# Side-chain replacements in a minibinder against a Rho termination factor N-terminal domain-containing protein

Target sequence: MAMKMENISNGKVIGIGEVTILPGEVKEIPAAYEASPILEVYKKMGFARITGKVSAPAKTQEEVEAEKKAAAEKAAADAEELRKARLASLEGISEEGLASLANELGINPAECKDQADVLKKVKAALTKKK

Starting binder sequence: STAAEIMSILDLLEQDMSDSDLRAIIRRLERMIRELRRELRERGGQMSKEARLETRGWINVLKNMIGDVEDELREQRRRRHHHHQ

Here is the predicted structure of the unmutated complex.
């Protein structure tokens, strides 16, 4: 399972680690450089084609769980911050601003009795986190 | 980082660029090479073999990029001379 790099450039010499690849050559990439960002740069430049079976590093169960936990924690923190900001924005919100927020929450101001009713329903929706 | 700066320059090169823009890019690439060569000169004894080879790899990338930009400058001059005959 070896990653190989083909030099598809027009006459350029490319290299990675101690390996030098002449135009038209295909050579194995040293394992230490398989994740090197130089590979992505040569691909973007159009100088290299990379072939061979590229194994994404197998993630351990611990790494998968840590990534899930970190993503969940960030998502929850972002959602709570947005909720608090929306609740705080009700303190002096304009009639137009309230209508916009109500529409985002699926609340139709035309179905509400008055402005205070719109505010009550918006506040309830933000508090319930549905 | 060197990779992020290079990727940014490659994105710029996809745009329609003037001679002066291309020359500015060459100067920027040359500065990056000088900085990497200085790092090898001044800190090379403190770097692992892998780190030194990676730095030399970046220098080679930058030299290849300069060659591409110089080719584009020559092509742009050729087109202008043909157009303005």
């Amino acid at each position: 399972m070896a990653m190989k790099m083909e030099n598809i450039s027009n006459g350029k010499v490319i290299g990675i680690g101690e390996v030098t690849i002449l135009p038209g050559e295909v050579k194995e990439i040293p394992a230490a450089y398989e994740a090197s960002p130089i590979l992505e740069v040569y691909k973007k430049m159009g100088f290299a084609r990379i072939t061979g079976k590229v194994s994404a590093p197998a993630k351990t169960q611990e790494e998968v769980e840590a990534e899930k936990k970190a993503a969940a924690e960030k998502a929850a923190a972002d959602a709570e911050e947005l909720r608090k900001a929306r609740l705080a924005s009700l303190e002096g919100i304009s009639e137009e601003g309230l209508a916009s927020l109500a529409n985002e929450l699926g609340i139709n101001p035309a179905e509400c009795k008055d402005q205070a009713d719109v505010l009550k329903k918006v506040k309830a929706a933000l508090t319930k986190k549905k | 980082s060197t990779a992020a700066e290079i990727m940014s320059i490659l994105d710029l090169l996809e745009q329609d660029m003037s001679d002066s823009d291309l020359r500015a890019i060459i100067r920027r690439l040359e500065r990056m090479i000088r900085e990497l060569r200085r790092e090898l000169r001044e800190r090379g004894g403190q770097m692992s073999k892998e780190a030194r080879l990676e730095t030399r790899g970046w220098i080679n990338v930058l030299k290849n990029m300069i060659g591409d930009v110089e080719d584009e400058l020559r092509e742009q001059r050729r087109r202008r001379h043909h157009h303005h005959q």

The target is a Rho termination factor N-terminal domain-containing protein, or one domain of it. Its site centers on a largely nonpolar helical surface formed by Pro37, Ile38, Val41, Tyr42 and Met45, with Lys44 alongside. Nearby target loops supply Val13, Gly17, Glu18, Tyr33, Ser36 and Phe47. The 85-residue binder meets this site with its first and third helices.

All structures here are modeled, and every effect on binding is a prediction rather than a measurement. Each variant is built on and compared with the parent, the best design so far.

## 1. Binder Asn60

Should I expect replacing asparagine 60 with isoleucine to leave binding intact, or change it? Leave it about intact, by the prediction.

Asn60, on the third helix, hydrogen-bonds to target Tyr42 and the backbone of target Val13. Isoleucine only grazes those residues and target Gly15, and the binder shifts. These hydrogen bonds appear dispensable, but with no gain the parent stays.

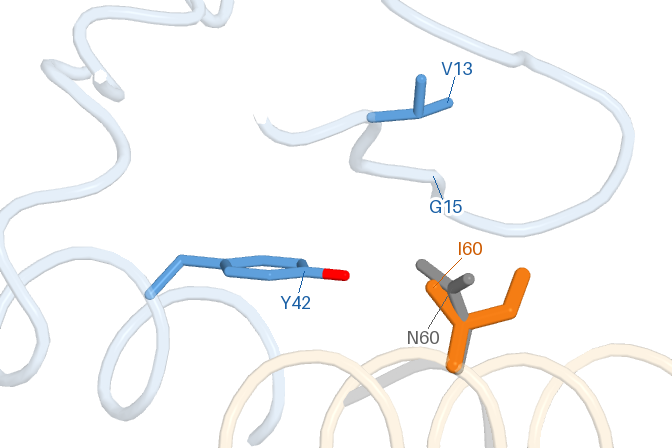
Asparagine 60 to isoleucine, with the old side chain in gray, the new one in orange, and target Val13, Gly15 and Tyr42 in blue. Each close-up shows one of several predicted models, with close polar atoms joined by dashes; a bond that most other predictions lack is treated as absent in the text.

## 2. Binder Glu54

What would you expect from changing glutamate 54 to leucine? Expect weaker binding, likely.

This third-helix glutamate hydrogen-bonds to target Ser36. Leucine cannot, and rests on target Tyr33 instead. The binder shifts and its Val61 reaches target Ile38, but the added packing does not seem to repay the lost polar contact.

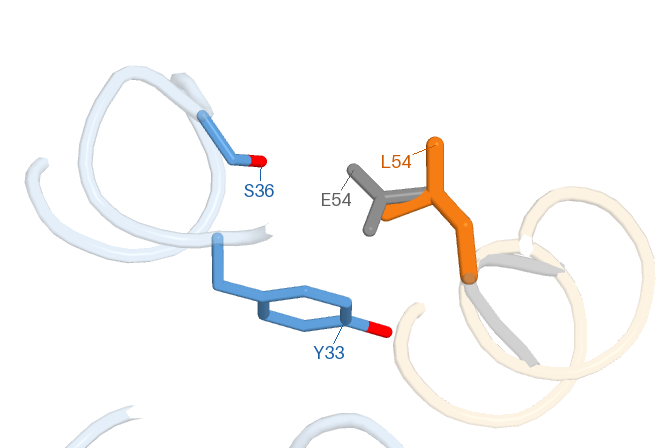
Glutamate 54 to leucine, beside target Tyr33 and Ser36.

## 3. Binder Glu5 and Val61

What is predicted for glutamate 5 to threonine together with valine 61 to leucine? Decline.

Glu5, on the first helix, has no steady partner, whereas threonine touches target Glu81. On the third helix, Val61 rests on target Tyr42, and leucine adds target Ile38, Val41 and Met45. The binder shifts, bringing its Ser8 against target Asp78 and Glu81, while its Asn60 loses the hydrogen bond to target Tyr42 and its Asn64 loses one to the target Val13 backbone. This variant alone cannot divide the blame.

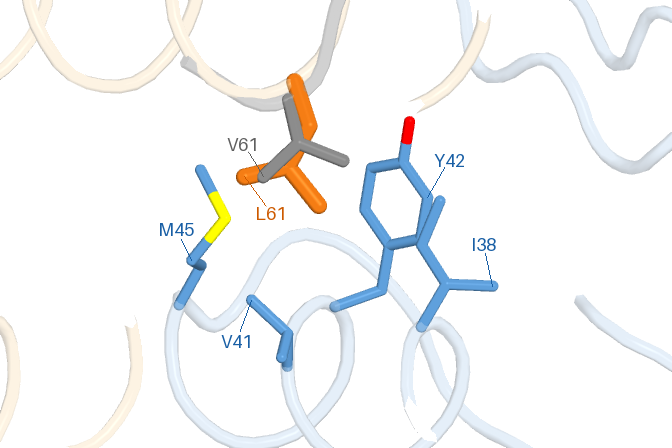
Valine 61 to leucine, among target Ile38, Val41, Tyr42 and Met45.

## 4. Binder Glu14 and Val61

Does pairing glutamate 14 to leucine with valine 61 to alanine change predicted binding? Yes, much for the worse.

In the parent, Glu14 on the first helix forms a salt bridge with target Lys44, and binder Val61 lies against target Tyr42. The variant has no reliable modeled placement. Losing the charge, the nonpolar bulk or both could be responsible.

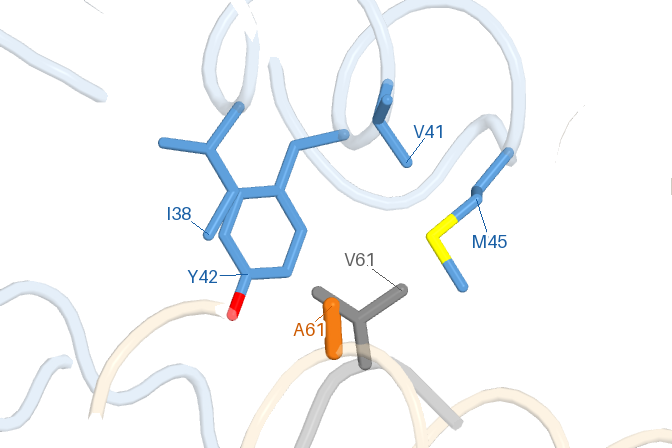
Valine 61 to alanine, with target Ile38, Val41, Tyr42 and Met45.

## 5. Binder Trp58

What should happen on changing tryptophan 58 to isoleucine? Expect far weaker binding.

From the third helix, the broad tryptophan ring covers target Pro37, Ile38 and Val41. With isoleucine, no convincing complex emerges, plausibly because a compact, branched side chain cannot span that nonpolar patch.

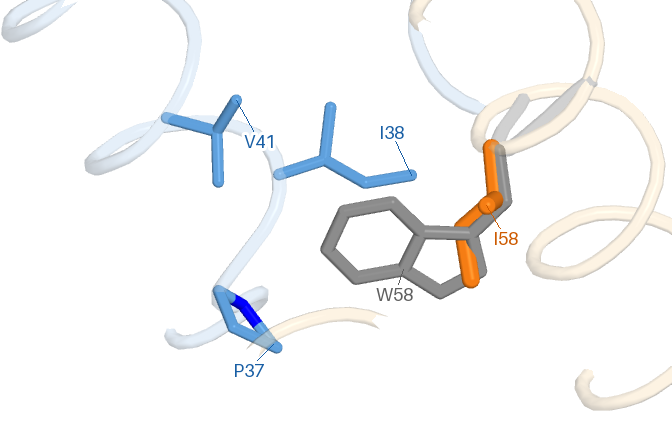
Tryptophan 58 to isoleucine, with target Pro37, Ile38 and Val41.

## 6. Binder Glu50

Which word describes the predicted effect of glutamate 50 to isoleucine? Improvement, and a large one.

Glu50, early in the third helix, makes a backbone hydrogen bond with target Tyr33. Isoleucine keeps that bond and also nestles against target Ala32 and Tyr33 as the binder shifts. A nonpolar side chain probably suits that methyl group and aromatic ring better than a carboxylate does. This variant becomes the parent.

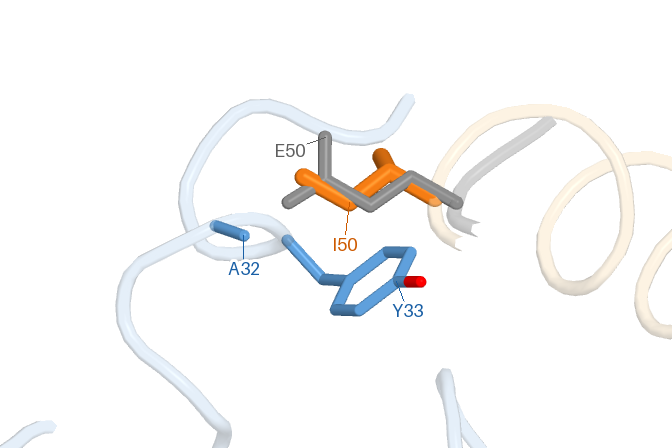
Glutamate 50 to isoleucine, beside target Ala32 and Tyr33.

## 7. Binder Asn60

Should I expect asparagine 60 to phenylalanine to preserve binding, or change it? Expect a large change for the worse.

In the new parent, Asn60 only brushes target Tyr42. Phenylalanine reaches target Val13 and Ile14, and the binder moves. Binder Val61 takes over from Glu54 against target Ile38, and binder Met7 leaves target Glu40. Since isoleucine is tolerated in the earlier parent, the ring's bulk is a likelier cause than lost polarity.

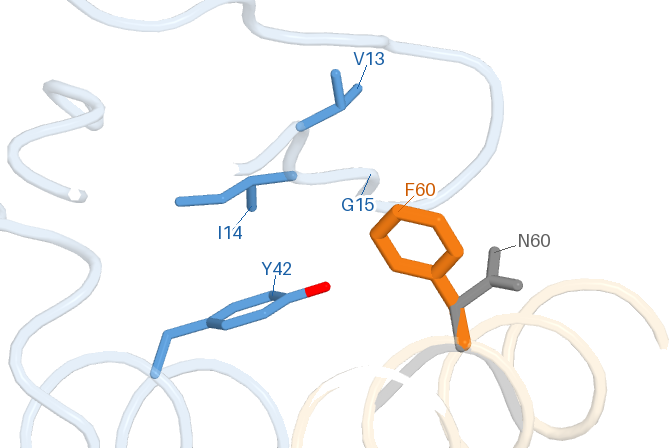
Asparagine 60 to phenylalanine, near target Val13, Ile14, Gly15 and Tyr42.

## 8. Binder Asn64

What would you expect of asparagine 64 to valine? Much weaker binding, probably.

Asn64, on the third helix, hydrogen-bonds to the target's Val13 backbone and Tyr42 while leaning on its Phe47. Valine still meets Phe47 and adds target Lys12, but makes neither bond. The amide therefore seems to supply something that packing cannot.

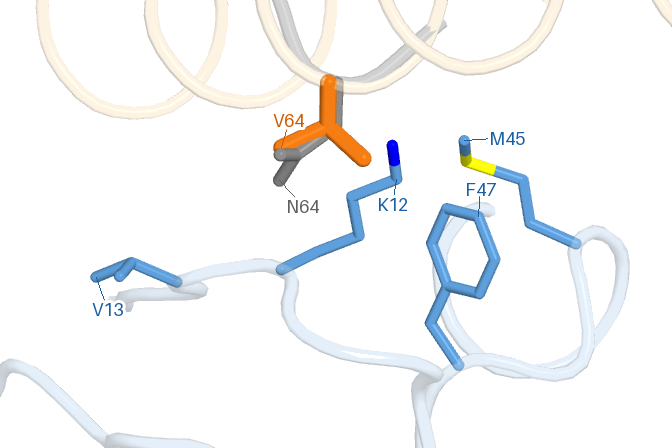
Asparagine 64 to valine, with target Lys12, Val13, Met45 and Phe47.

## 9. Binder Asn64

What is the computed consequence of asparagine 64 to arginine? Decline, and a steep one.

Arginine can donate hydrogen bonds, but it is long and charged, and may not fit where the short amide reaches target Val13 and Tyr42. The variant cannot be placed with confidence, so there are no new contacts to confirm this.

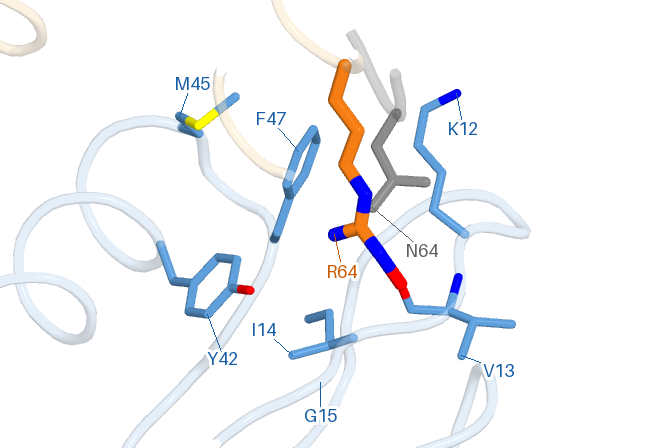
Asparagine 64 to arginine, with target residues including Lys12, Val13, Tyr42 and Phe47.

## 10. Binder Asp11

Would aspartate 11 to tryptophan leave binding as it is? No, it is predicted to become far weaker.

The first helix gives up the salt bridge from Asp11 to target Lys44, and tryptophan meets target Ala79 instead. The shifted binder touches target Lys74 and Asp78, but loses contacts with target Glu40 and Ile38 and the bond from its own Asn64 to target Val13. Contacts outside the main site appear to be a poor exchange.

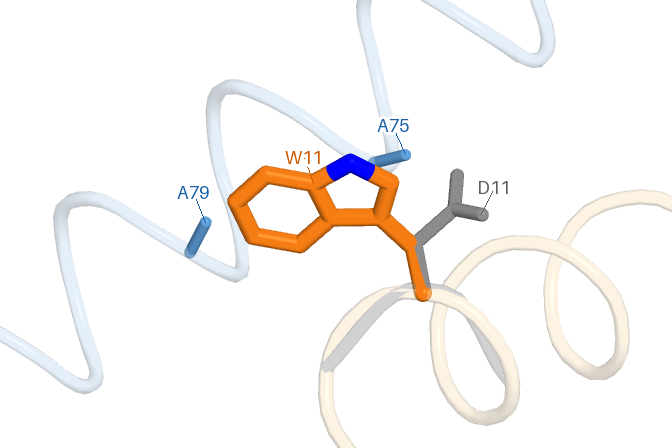
Aspartate 11 to tryptophan, beside target Ala75 and Ala79.

## 11. Binder Ser1

What would changing serine 1 to histidine do? Expect weaker binding.

Neither residue, at the binder's N-terminal tip, holds a steady contact with the target. Elsewhere, binder Glu54 gains packing against target Tyr33. The contacts do not explain this result.

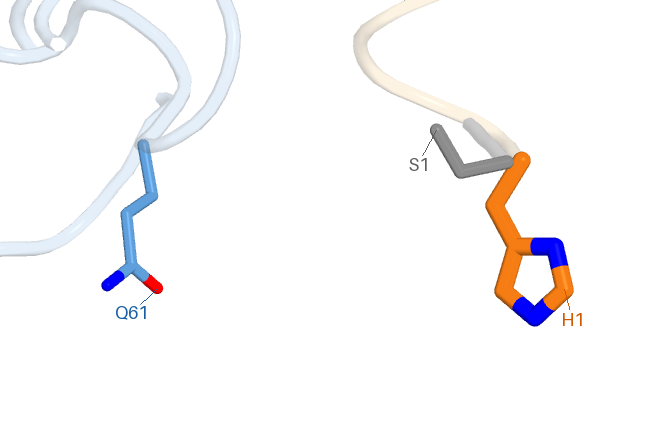
Serine 1 to histidine, with target Gln61.

## 12. Binder Glu54

How would you sum up the prediction for glutamate 54 to methionine? A large decline.

In this parent, Glu54 both hydrogen-bonds to target Ser36 and lies along target Ile38. Methionine has similar reach but no carboxylate, and the variant finds no dependable binding position. As with leucine, the missing polar tip is the likely cost.

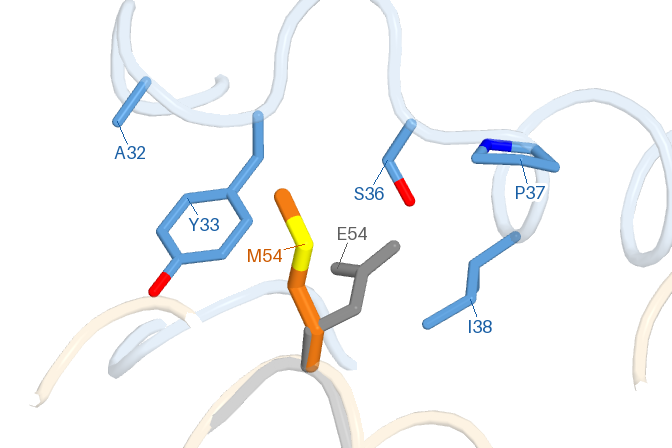
Glutamate 54 to methionine, with target residues including Tyr33, Ser36 and Ile38.

## 13. Binder Asn64

Should I expect asparagine 64 to alanine to alter binding? Yes, the prediction is far worse.

Alanine still touches target Phe47 but loses the hydrogen bonds to target Val13 and Tyr42. The binder shifts, and its Met7 parts from target Glu40. Small, branched and long replacements all fare badly, which suggests a need for asparagine's particular reach and bonding.

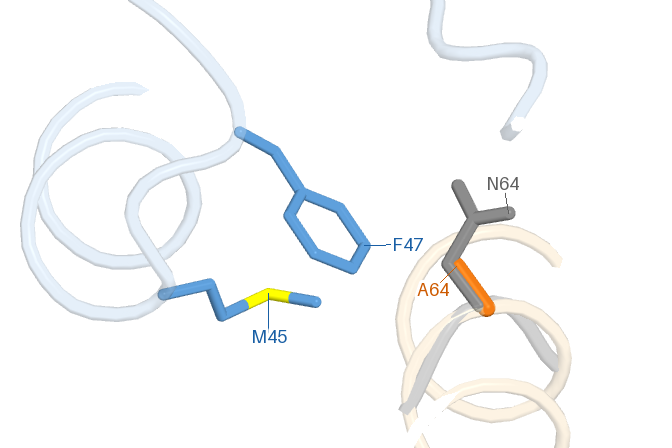
Asparagine 64 to alanine, beside target Met45 and Phe47.

## 14. Binder Val61

What would you expect from valine 61 to leucine on its own? Weaker binding, likely.

Leucine again extends from target Tyr42 to Ile38, Val41 and Met45. Around it, binder Asn64 loses its bond to target Tyr42, binder Glu54 leaves target Ile38, and binder Asp68 leaves target Phe47. Asn64 and Asp68 pick up target Lys12, the latter through a salt bridge. The larger side chain may cost its neighbors more than it gains.

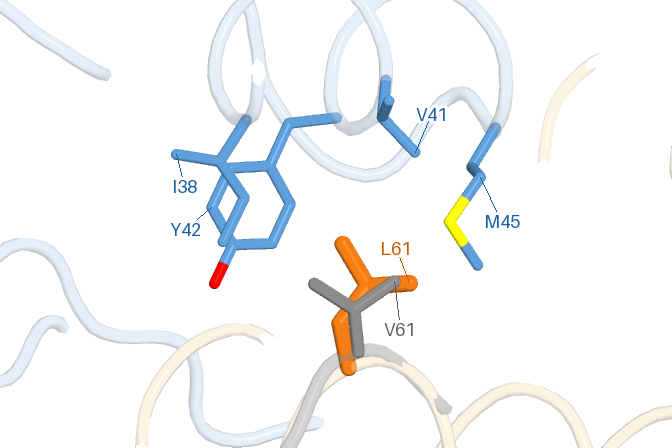
Valine 61 to leucine, facing target Ile38, Val41, Tyr42 and Met45.

## 15. Binder Leu53

What is the modeled effect of leucine 53 to threonine? Improvement.

Leu53, on the third helix, sits against target Gly17 and Glu18. Threonine keeps both contacts, adds target Tyr33 and hydrogen-bonds to Glu18, so its hydroxyl seems a better match for this acidic loop. Binder Val61 also gains target Ile38, although binder Lys49 loses its salt bridge to target Glu18 and binder Ile50 its backbone bond to target Tyr33. This variant becomes the parent.

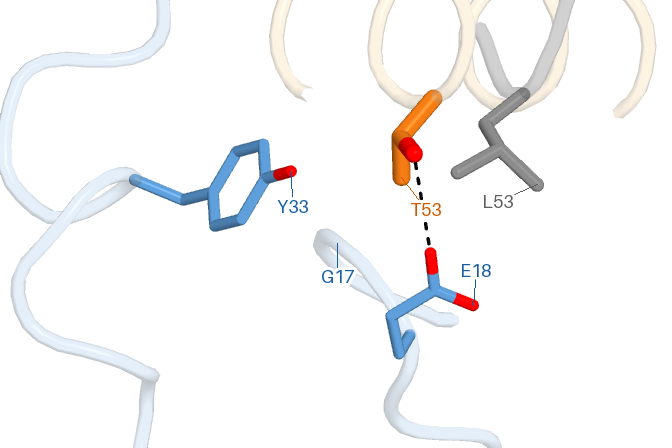
Leucine 53 to threonine, beside target Gly17, Glu18 and Tyr33.

## 16. Binder Thr53

Does threonine 53 to aspartate leave predicted binding intact, or change it? It changes it, sharply for the worse.

Aspartate still touches target Gly17 and Tyr33, and hydrogen-bonds to the latter, but it puts a negative charge beside target Glu18. Repulsion is the likely problem. Binder Arg28 and Lys49 gain salt bridges to target Asp78 and Glu18, respectively, while contacts with target Ile38, Tyr42 and Phe47 are lost.

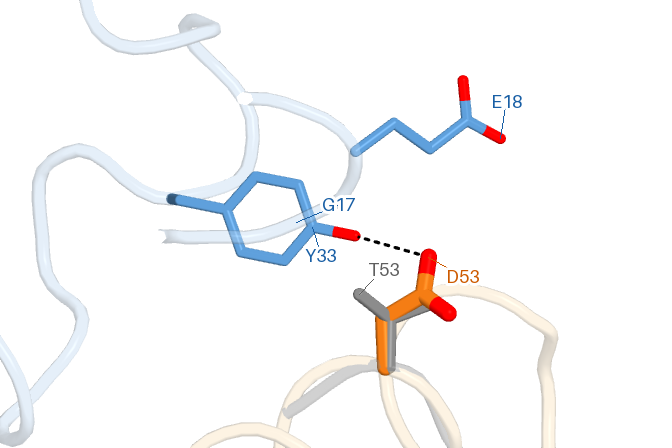
Threonine 53 to aspartate, beside target Gly17, Glu18 and Tyr33.

## 17. Binder Glu54

What should follow from glutamate 54 to phenylalanine? Expect much weaker binding.

The parent's glutamate bonds to target Ser36 and rests on target Ile38. With a rigid ring in its place, the modeled complex is too uncertain to interpret. The outcome agrees with the other nonpolar replacements here, none of which can match the carboxylate's hydrogen bonding.

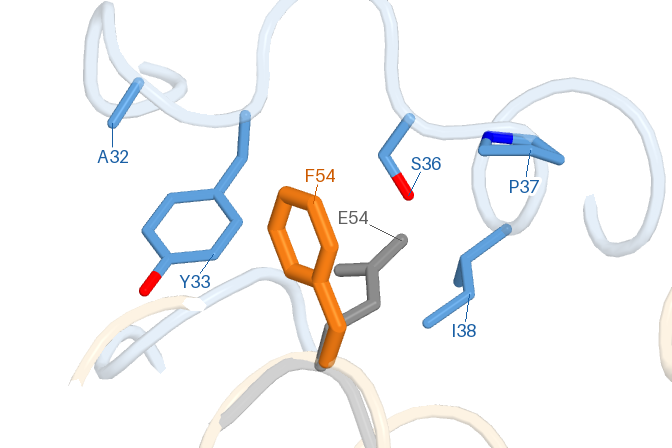
Glutamate 54 to phenylalanine, with target residues including Tyr33, Ser36 and Ile38.

## 18. Binder Ile6 and Asp68

Which word fits the prediction for isoleucine 6 to alanine combined with aspartate 68 to methionine? Improvement.

On the first helix, alanine keeps isoleucine's contact with target Val41. On the third, Asp68 touches target Phe47, while methionine covers both Phe47 and target Met45. A flexible nonpolar chain plausibly suits that surface, but neither replacement is tested alone, so neither can take the credit. Both enter the parent.

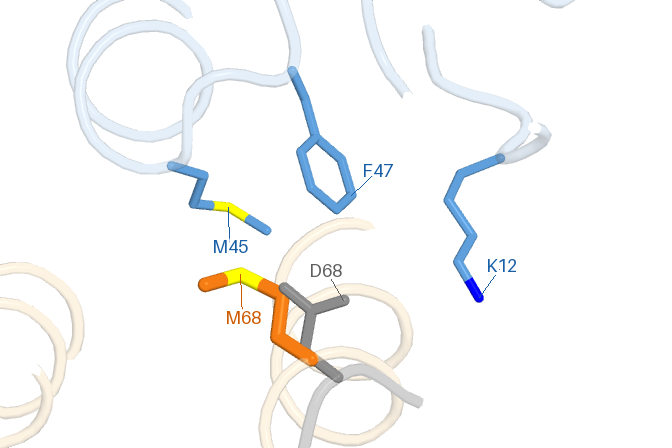
Aspartate 68 to methionine, with target Lys12, Met45 and Phe47.

## 19. Binder Val61

Should I expect valine 61 to leucine to change binding in this parent? No, expect it to stay about the same.

Valine already touches target Ile38 and Tyr42. Leucine adds target Val41 and Met45, this time without costing neighboring contacts, which may be why it is tolerated. The extra packing brings no predicted gain, so valine stays.

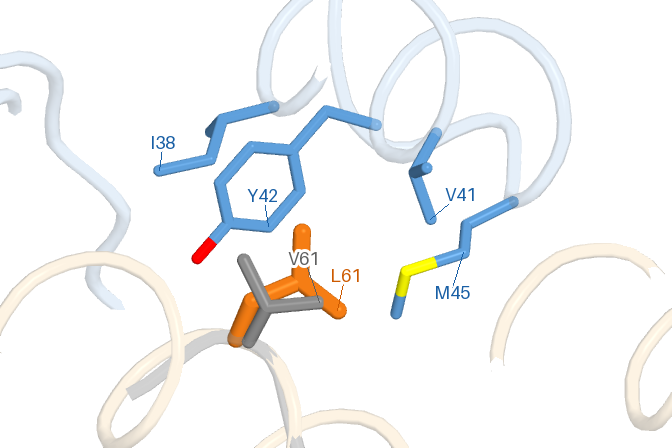
Valine 61 to leucine, with target Ile38, Val41, Tyr42 and Met45.

## The resulting design

The best design is variant 18, predicted to bind far better than the start. It carries isoleucine 6 to alanine, glutamate 50 to isoleucine, leucine 53 to threonine and aspartate 68 to methionine.

Final binder sequence: STAAEAMSILDLLEQDMSDSDLRAIIRRLERMIRELRRELRERGGQMSKIARTETRGWINVLKNMIGMVEDELREQRRRRHHHHQ

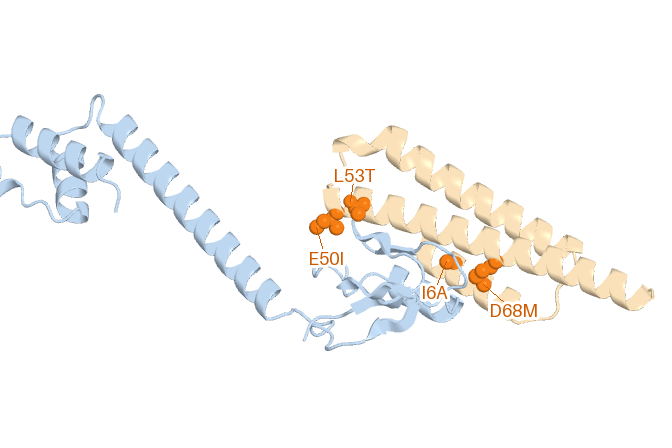
The whole final complex, with the target in pale blue, the binder in pale orange and side chains that differ from the start as orange spheres.

## What does this target want from a binder?

The predictions favor nonpolar cover along the binder's third helix: Ile50 against target Tyr33, the broad Trp58 over target Pro37, Ile38 and Val41, and a modest Val61 on target Ile38 and Tyr42. Binder Met65 and Met68 extend that cover across target Met45 and Phe47, though Met68 is supported only together with binder Ala6.

They also favor well-placed polar groups: binder Thr53 for target Glu18, binder Glu54 for target Ser36, and binder Asn64 for the target's Val13 backbone and Tyr42. On the first helix, they favor keeping the acidic Asp11 and Glu14 opposite target Lys44, although Glu14 is never replaced alone.

They disfavor nonpolar side chains at binder position 54, any tested substitute for Asn64, a negative charge at 53, a bulky ring at 11 or 60, and shrinking Trp58 to isoleucine. Leucine at 61 touches more of the target without ever improving predicted binding, so new packing is best judged alongside the contacts it may displace.